A binder for this site on a bacterial DUF5071 domain-containing protein faced a mixed surface, where bulky aromatic and aliphatic side chains lay among charged and polar ones. The chemical problem was to cover the greasy parts without stripping water from polar groups and leaving them unpartnered. All structures and effects on binding described here were computed, and none was measured.

The target sequence was: MNSFEQNLADLVPVDKLDTDKASALTALGYPAIEPILPQLLEWLQDINWPVAQVLQPLLAGIGPPLAPHLRQILRGNDDIWIYWILVSVVAYSPALAGCLTDELEHLAANGSAKEGVRNAARDILNGNYREPA

The starting design, an 87-residue minibinder, was: MRNPKIPFSTQRLIFSILKDILKEYKSKGYSLEALKELDIDVENEDGKIYTVKGSDELGIIVVRSKETGEELWELLVDENFNLYSIT

Co-folded model of the target and the binder:
């Protein structure tokens, strides 16, 4: 691992309250944060965590480069994480949603109704996008 | 790790109610001290009741099962009245 990759790894937040590291990553921005995107997406398992609130605008603003990473999550079994990814990331980016049509159609038909996944996917497919605050 | 003690749908319900209350507090110019008087009950879709109360610790809201008194969840309110989950 080279010095740049070690320095990026050191910026991955260590707990829910580590907003200093999350803010430093926001200042670096995409594409610099590319190598740690999987780790950052783990912090969106609950958008209401302080660290997630700081990371959400950064991650929601990336667009289509997120698609390969999100496919892995959206095809997985963590319905709550899927819910948050849909409403906090995919719903903010029409271009990204366009990359994920197959996954969105599957989730709209087969996703968890209890956890709100079906409705979140349907809203995106119907063009109900969210706007940055 | 996500809080396993309260169903996800109930967490969203409580968060939504609190966001509305905090928006009103902010518009009225209240300080965070006003949270200490917060004391409401929230009933979920299954009929279970949760107490949602301000803590002696400034900015902390504590959610308990009304039936058992068990503390289930702590929330944080910052100086701008933003709401966060911390347990």
């Amino acid at each position: 691992m080279n010095s740049f990759e070690q320095n990026l790894a050191d910026l991955v937040p260590v707990d829910k309250l580590d907003t200093d590291k999350a803010s430093a990553l926001t200042a670096l921005g995409y594409p610099a944060i590319e190598p740690i995107l999987p780790q950052l997406l783990e912090w969106l398992q609950d958008i209401n965590w302080p660290v997630a609130q700081v990371l959400q605008p950064l991650l929601a603003g990336i667009g289509p480069p997120l698609a390969p990473h999100l496919r892995q999550i959206l095809r997985g079994n963590d319905d709550i994480w899927i819910y948050w990814i849909l409403v906090s990331v995919v719903a903010y980016s029409p271009a990204l949603a366009g990359c994920l049509t197959d996954e969105l159609e599957h989730l709209a038909a087969n996703g968890s109704a209890k956890e709100g996944v079906r409705n979140a996917a349907r809203d995106i497919l119907n063009g109900n996008y969210r706007e940055p605050a | 790790m996500r809080n396993p003690k309260i169903p996800f749908s109930t967490q969203r319900l409580i968060f939504s109610i609190l966001k509305d209350i905090l928006k009103e507090y902010k518009s009225k110019g209240y300080s965070l001290e006003a949270l200490k008087e917060l004391d409401i009950d929230v009933e979920n879709e299954d009929g279970k009741i949760y107490t949602v109360k301000g803590s002696d610790e400034l900015g902390i809201i504590v959610v308990r099962s009304k039936e058992t008194g068990e503390e289930l969840w702590e929330l944080l309110v910052d100086e701008n009245f933003n709401l966060y989950s911390i347990t």

The binder met the target with its N-terminal loop, first helix, fifth strand and C-terminal tail. Each mutant was made from, and compared with, the best design so far, called the reference.

Aspartate in place of the binder's Phe15 gave a large predicted loss. The ring, on the first helix, had rested against the target's Asn48, and the mutant could not be placed confidently on the target. A short, charged side chain was probably a poor substitute for that broad surface.

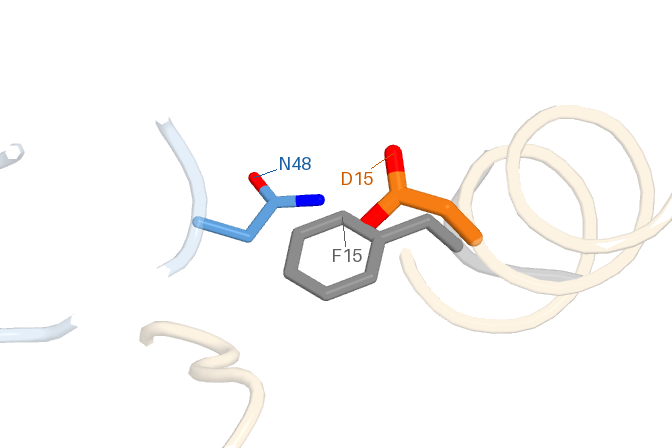
Aspartate in place of Phe15 near the target's Asn48, with the old side chain gray, the new one orange and target residues blue. In every panel, a dashed line is a polar contact in that particular model; the discussion ignores those that don't recur across predictions.

Proline in place of Met1, together with leucine in place of Arg12, brought a predicted gain. Position 1 kept its backbone hydrogen bond to the target's Lys16. On the first helix, Arg12 had touched and hydrogen-bonded to the target's Tyr83, whereas leucine lay against the neighboring Trp84. Nonpolar contact with an indole ring may have been worth more than the hydrogen bond, although neither replacement was tested alone. Both entered the reference.

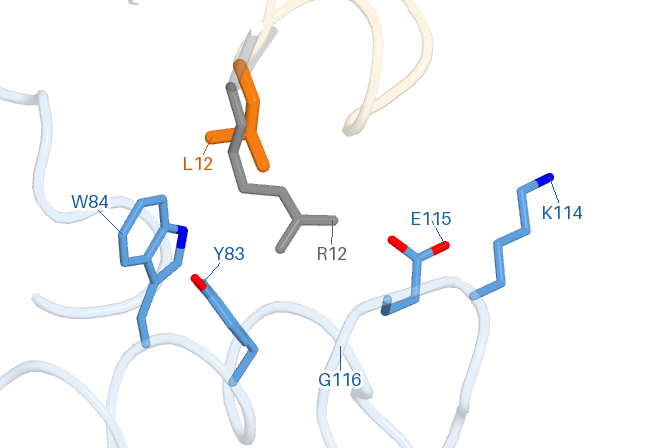
Leucine in place of Arg12, with the target's Tyr83, Trp84, Lys114 and Glu115.

Arginine in place of Ser9, also on the first helix, produced a predicted gain. Serine had made no lasting contact, while arginine reached the target's Lys114. Since both side chains are positive, the benefit more plausibly came from reach and packing than from attraction between them. Arg9 was carried forward.

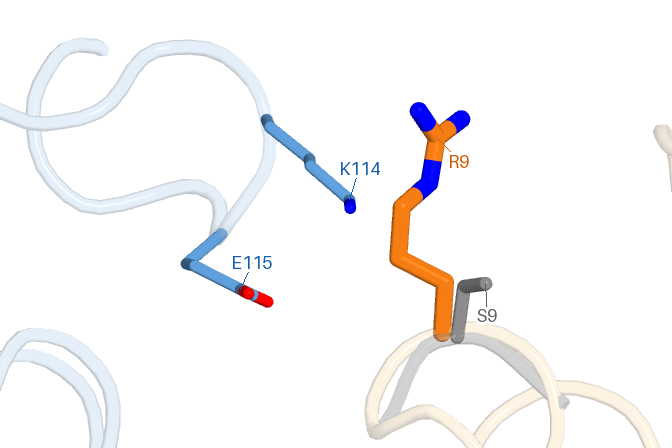
Arginine in place of Ser9, with the target's Lys114 and Glu115.

Tryptophan in place of Pro1 and tyrosine in place of Leu12 together caused a large predicted loss. The old residues had contacted the target's Lys16 and Trp84, respectively, but the mutant had no reliable bound position. Either bulky ring might have crowded the interface.

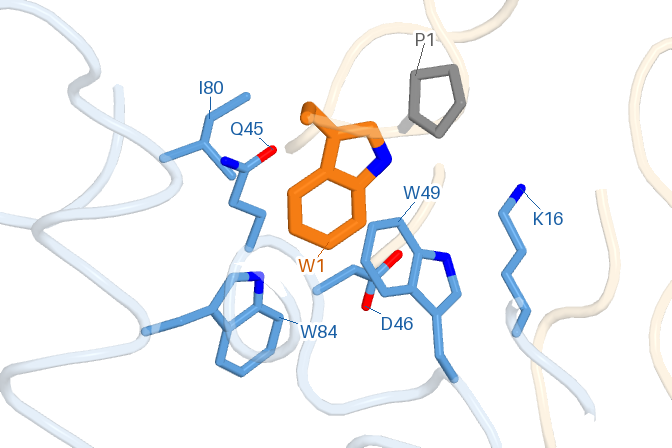
Tryptophan in place of Pro1, overlaid on the earlier pose, with the target's Lys16, Trp49 and nearby residues.

Leucine in place of Glu74 left predicted binding essentially unchanged. Neither side chain at this position on the binder's fourth strand touched the target consistently, so the added hydrophobicity had no apparent partner. The reference kept glutamate.

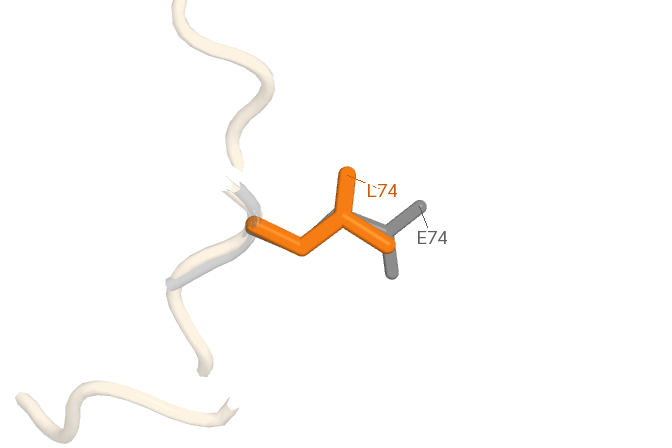
Leucine in place of Glu74, with no target residue close enough to draw.

Asparagine in place of Phe8 led to a large predicted loss. From the first helix, phenylalanine had nestled among the target's Ile80, Tyr83, Trp84 and Glu115, and the mutant had no convincing docked arrangement. A small polar amide was presumably unable to cover this largely hydrophobic patch.

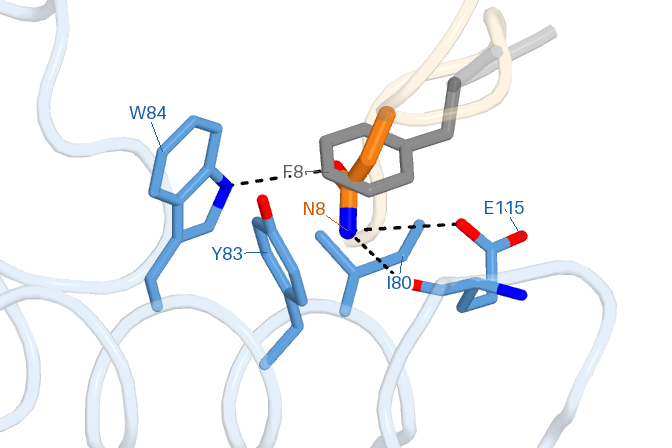
Asparagine in place of Phe8, with the target's Ile80, Tyr83, Trp84 and Glu115.

With asparagine in place of the binder's Lys48, predicted binding stayed about level. This second-strand position made no persistent target contact before or after, consistent with its charge mattering little. The replacement was not kept.

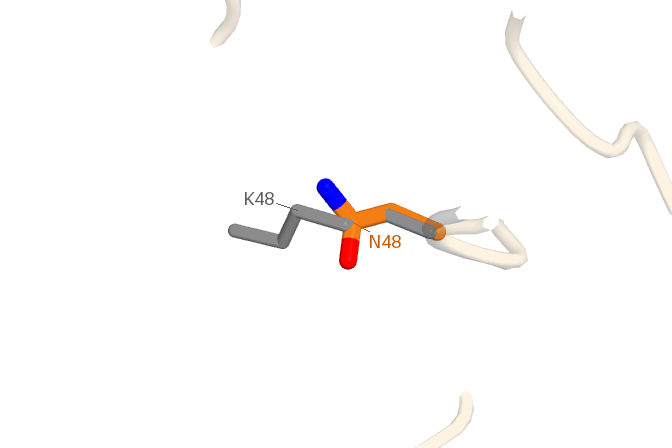
Asparagine in place of the binder's Lys48, with no target residue near enough to show.

Aspartate in place of Arg2, combined with tyrosine in place of Phe15, gave a large predicted loss. From the N-terminal loop, Arg2 had lain against the target's Gln45, Asp46, Trp49 and Ile80, hydrogen-bonded to the Gln45 backbone and formed a salt bridge with Asp78. Phe15 had covered the target's Asn48. The mutant's placement was uncertain. Reversing a charge beside the target's aspartates was a likely cause, but the added hydroxyl at position 15 could have contributed.

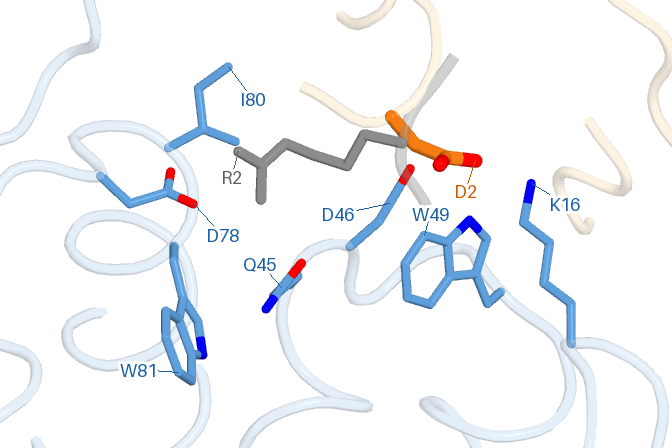
Aspartate in place of Arg2, overlaid on the earlier pose, with the target's Gln45, Asp46, Trp49, Asp78 and their neighbors.

Glutamate in place of Pro4 yielded a predicted gain. Neither residue in this N-terminal loop position held a contact with the target, so the contacts did not explain the result. Removing proline's backbone constraint might have helped the loop settle, but that was conjecture. Glu4 joined the reference.

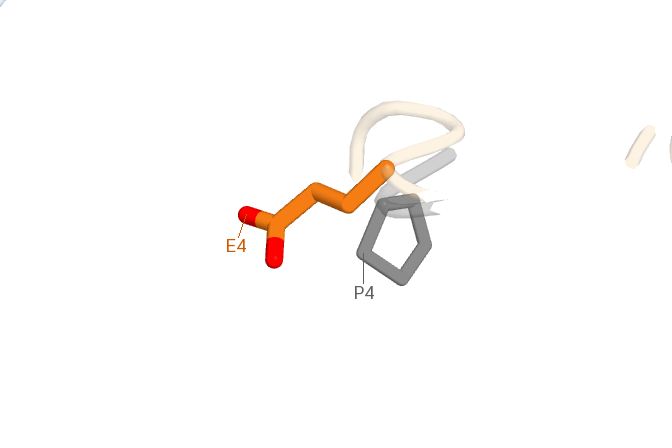
Glutamate in place of Pro4, with no target residue within drawing distance.

Glycine in place of Arg2 and alanine in place of Ile86 resulted in a large predicted loss. Arginine had supplied packing and the salt bridge to the target's Asp78, while isoleucine, in the C-terminal tail, had leaned on the target's Pro50. No trustworthy complex emerged. Both replacements removed contacting atoms, and their shares of the loss could not be separated.

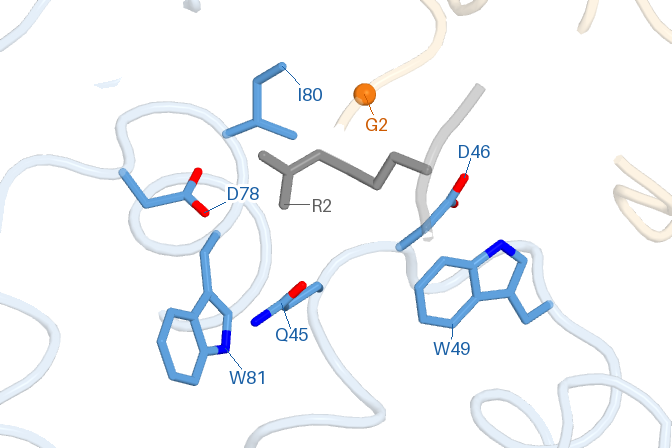
Glycine in place of Arg2, overlaid on the earlier pose, with the target's Gln45, Asp46, Trp49, Asp78, Ile80 and Trp81.

Phenylalanine in place of Pro1, with glutamine in place of Thr87, gave a large predicted loss. Position 1 retained its backbone hydrogen bond to the target's Lys16, and glutamine at the other end of the chain only grazed that lysine, as threonine had. These nearly unchanged contacts offered no explanation.

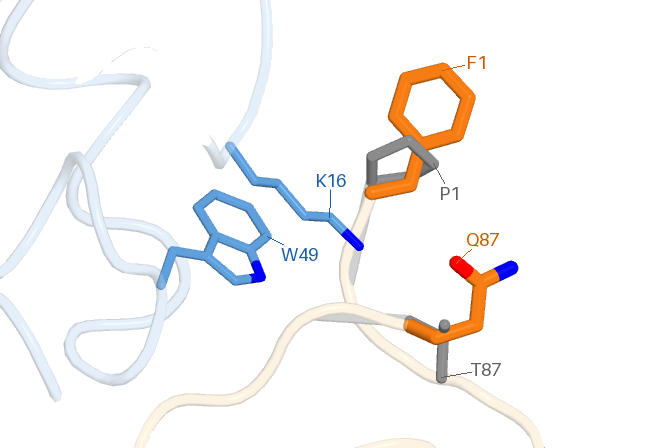
Phenylalanine in place of Pro1 and glutamine in place of Thr87, with the target's Lys16 and Trp49.

Phenylalanine in place of Pro1, this time with isoleucine in place of Leu12, registered a predicted loss. The ring added packing against the target's Trp43 and Trp49, the backbone bond to Lys16 survived, and the binder's Arg2 gained a hydrogen bond to Gln45. Isoleucine touched the target's Trp84, as leucine had. Extra contacts thus did not guarantee a better prediction. Isoleucine's branching near the backbone may have suited the helix less well, or proline's rigidity may have been missed.

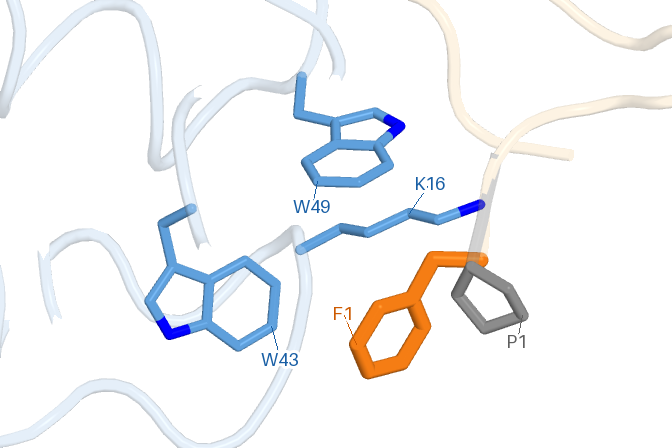
Phenylalanine in place of Pro1, with the target's Lys16, Trp43 and Trp49.

Aspartate in place of Ile86 caused a large predicted loss. The packing against the target's Pro50 disappeared, and the residue instead made a backbone hydrogen bond to the target's Lys16. That bond apparently could not repay the loss of nonpolar contact with the proline ring.

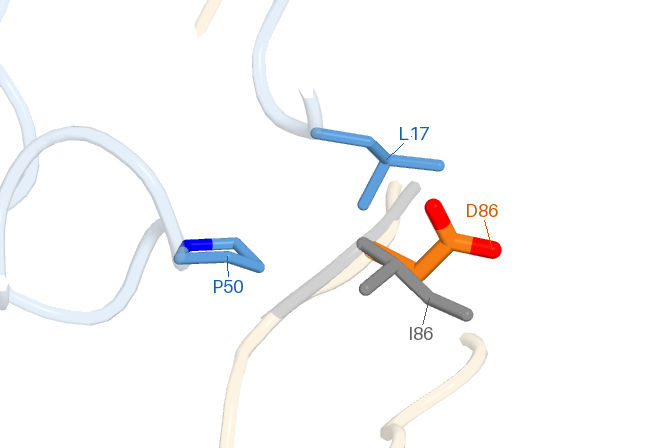
Aspartate in place of Ile86, with the target's Leu17 and Pro50.

Valine in place of Phe8, paired with glutamate in place of Ile86, produced a large predicted loss. The original residues had covered the target's patch around Trp84 and its Pro50, and the mutant could not be docked with confidence. Shrinking one hydrophobic contact and putting a charge at the other could each have been costly, as the earlier single replacements at these positions suggested.

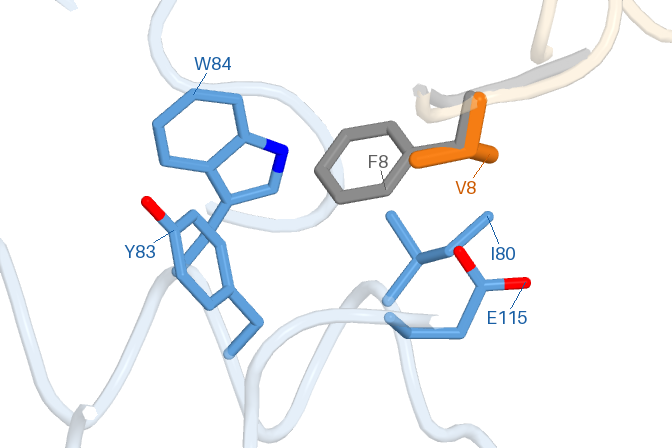
Valine in place of Phe8, overlaid on the earlier pose, with the target's Ile80, Tyr83, Trp84 and Glu115.

For valine in place of Pro1 and asparagine in place of Gln11, the outcome was a predicted loss. Valine preserved the backbone bond to the target's Lys16, and the binder's Thr87 gained one to the same residue. On the first helix, the shorter asparagine gave up glutamine's faint touch on the target's Asp46. Such small differences did not clearly account for the result.

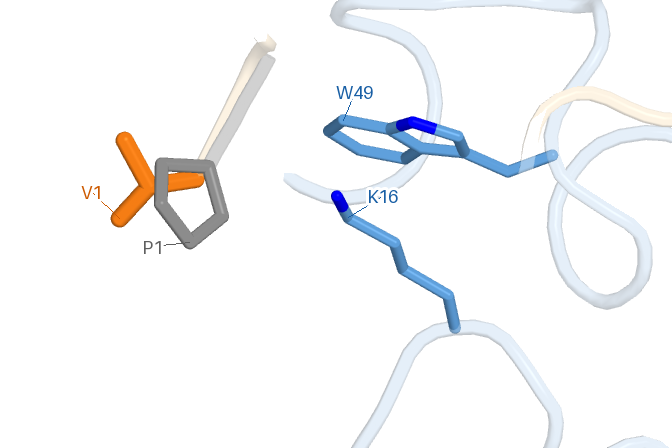
Valine in place of Pro1, with the target's Lys16 and Trp49.

Tyrosine in place of Arg2 brought a large predicted loss. Arginine had bridged to the target's Asp78 while lying along Trp49 and its neighbors, and the mutant had no dependable bound position. Tyrosine offered bulk and a hydroxyl but no positive charge, so this single replacement suggested that arginine's charge, flexible reach or both were needed.

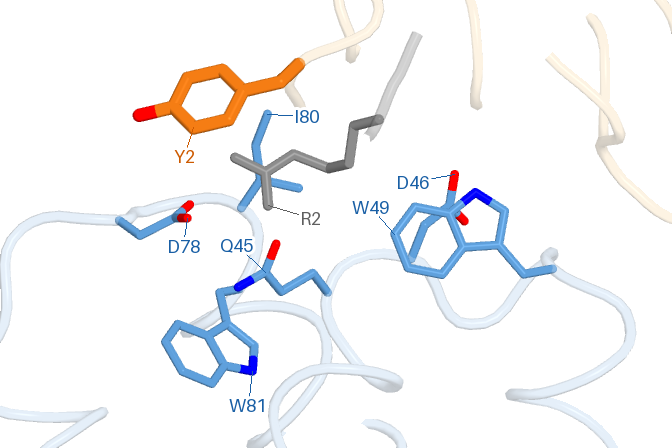
Tyrosine in place of Arg2, overlaid on the earlier pose, with the target's Gln45, Asp46, Trp49, Asp78, Ile80 and Trp81.

Alanine in place of the binder's Tyr84 gave a predicted loss. From the fifth strand, tyrosine had spanned the target's Pro50 and Gln53, whereas alanine reached only Pro50. The binder's Leu83 gained a backbone hydrogen bond to Gln53, which seemingly did not make up for the missing ring.

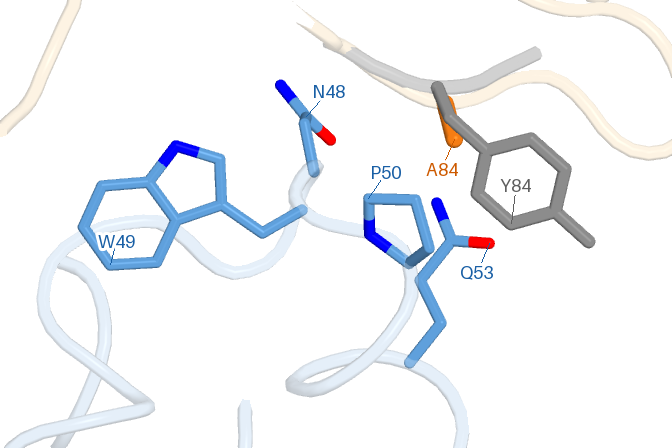
Alanine in place of the binder's Tyr84, with the target's Asn48, Trp49, Pro50 and Gln53.

Methionine in place of Phe8 led to a large predicted loss. It kept contact with the target's Ile80 but not with Tyr83, Trp84 or Glu115. Elsewhere, the binder's Ile86 picked up the target's Leu17, and Thr87 made a backbone bond to Lys16. Since methionine is also hydrophobic, the patch seemed to need the broad, flat shape of a ring as well.

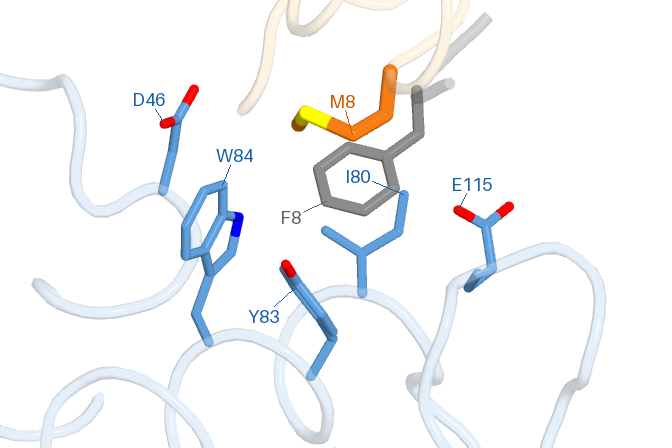
Methionine in place of Phe8, with the target's Asp46, Ile80, Tyr83, Trp84 and Glu115.

Glycine in place of Phe8, together with glutamate in place of Leu83, resulted in a large predicted loss. Leu83, on the binder's fifth strand, had only brushed the target's Asn48, while Phe8 had covered the patch around Trp84. The mutant's position on the target was left unresolved. Losing the ring could have sufficed, although the new charge was not tested alone.

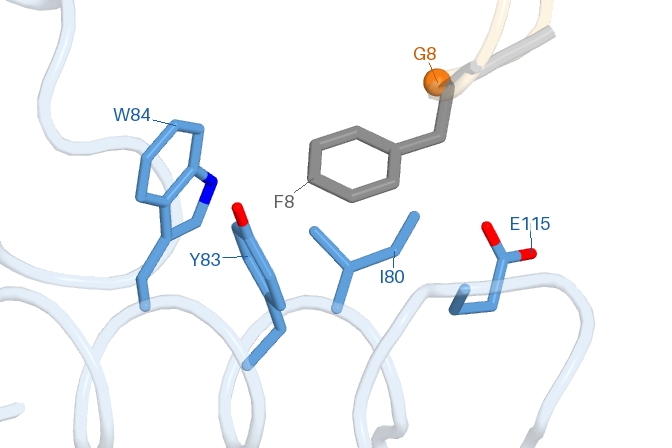
Glycine in place of Phe8, overlaid on the earlier pose, with the target's Ile80, Tyr83, Trp84 and Glu115.

The best design overall carried Pro1, Glu4, Arg9 and Leu12. It showed a large predicted gain over the start and had a confidently modelled interface, in which Arg9 also hydrogen-bonded to the backbone of the target's Lys114.

Its sequence was: PRNEKIPFRTQLLIFSILKDILKEYKSKGYSLEALKELDIDVENEDGKIYTVKGSDELGIIVVRSKETGEELWELLVDENFNLYSIT

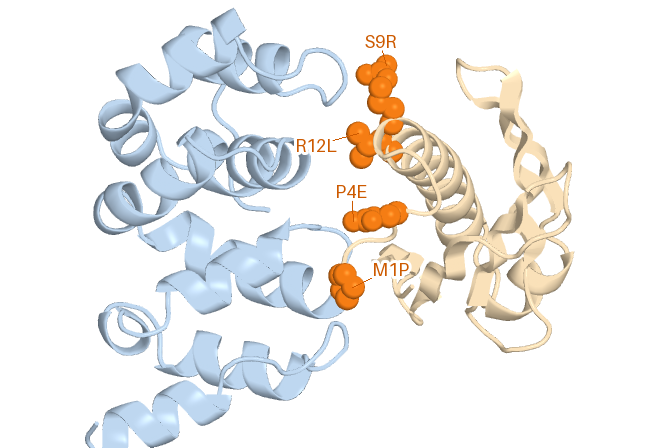
The whole final complex, with the target pale blue, the binder pale orange and side chains that differ from the start as orange spheres.

The predictions favored a binder with phenylalanine at position 8, against the target's Ile80, Tyr83 and Trp84, and arginine at position 2, beside the target's Trp49 and paired with Asp78. They also favored phenylalanine at 15 over the target's Asn48, tyrosine at 84 across Pro50 and Gln53, and a nonpolar side chain such as isoleucine at 86 on Pro50. The binder's Ser85 added a backbone hydrogen bond to Asn48 but was never varied. Around this core, the preferred residues were arginine at 9, reaching the target's Lys114, and glutamate at 4, for reasons that stayed unclear. Proline at 1 and leucine at 12, the latter against the target's Trp84, were supported only as a pair.

The changes to avoid, by these predictions, were smaller or non-aromatic residues at position 8, removal of Arg2, aspartate at 15 or 86, and trimming the ring at 84. Every mutant that replaced Pro1 also showed a predicted loss, though each carried a second replacement. New backbone hydrogen bonds did not rescue mutants that had given up well-fitted side-chain packing.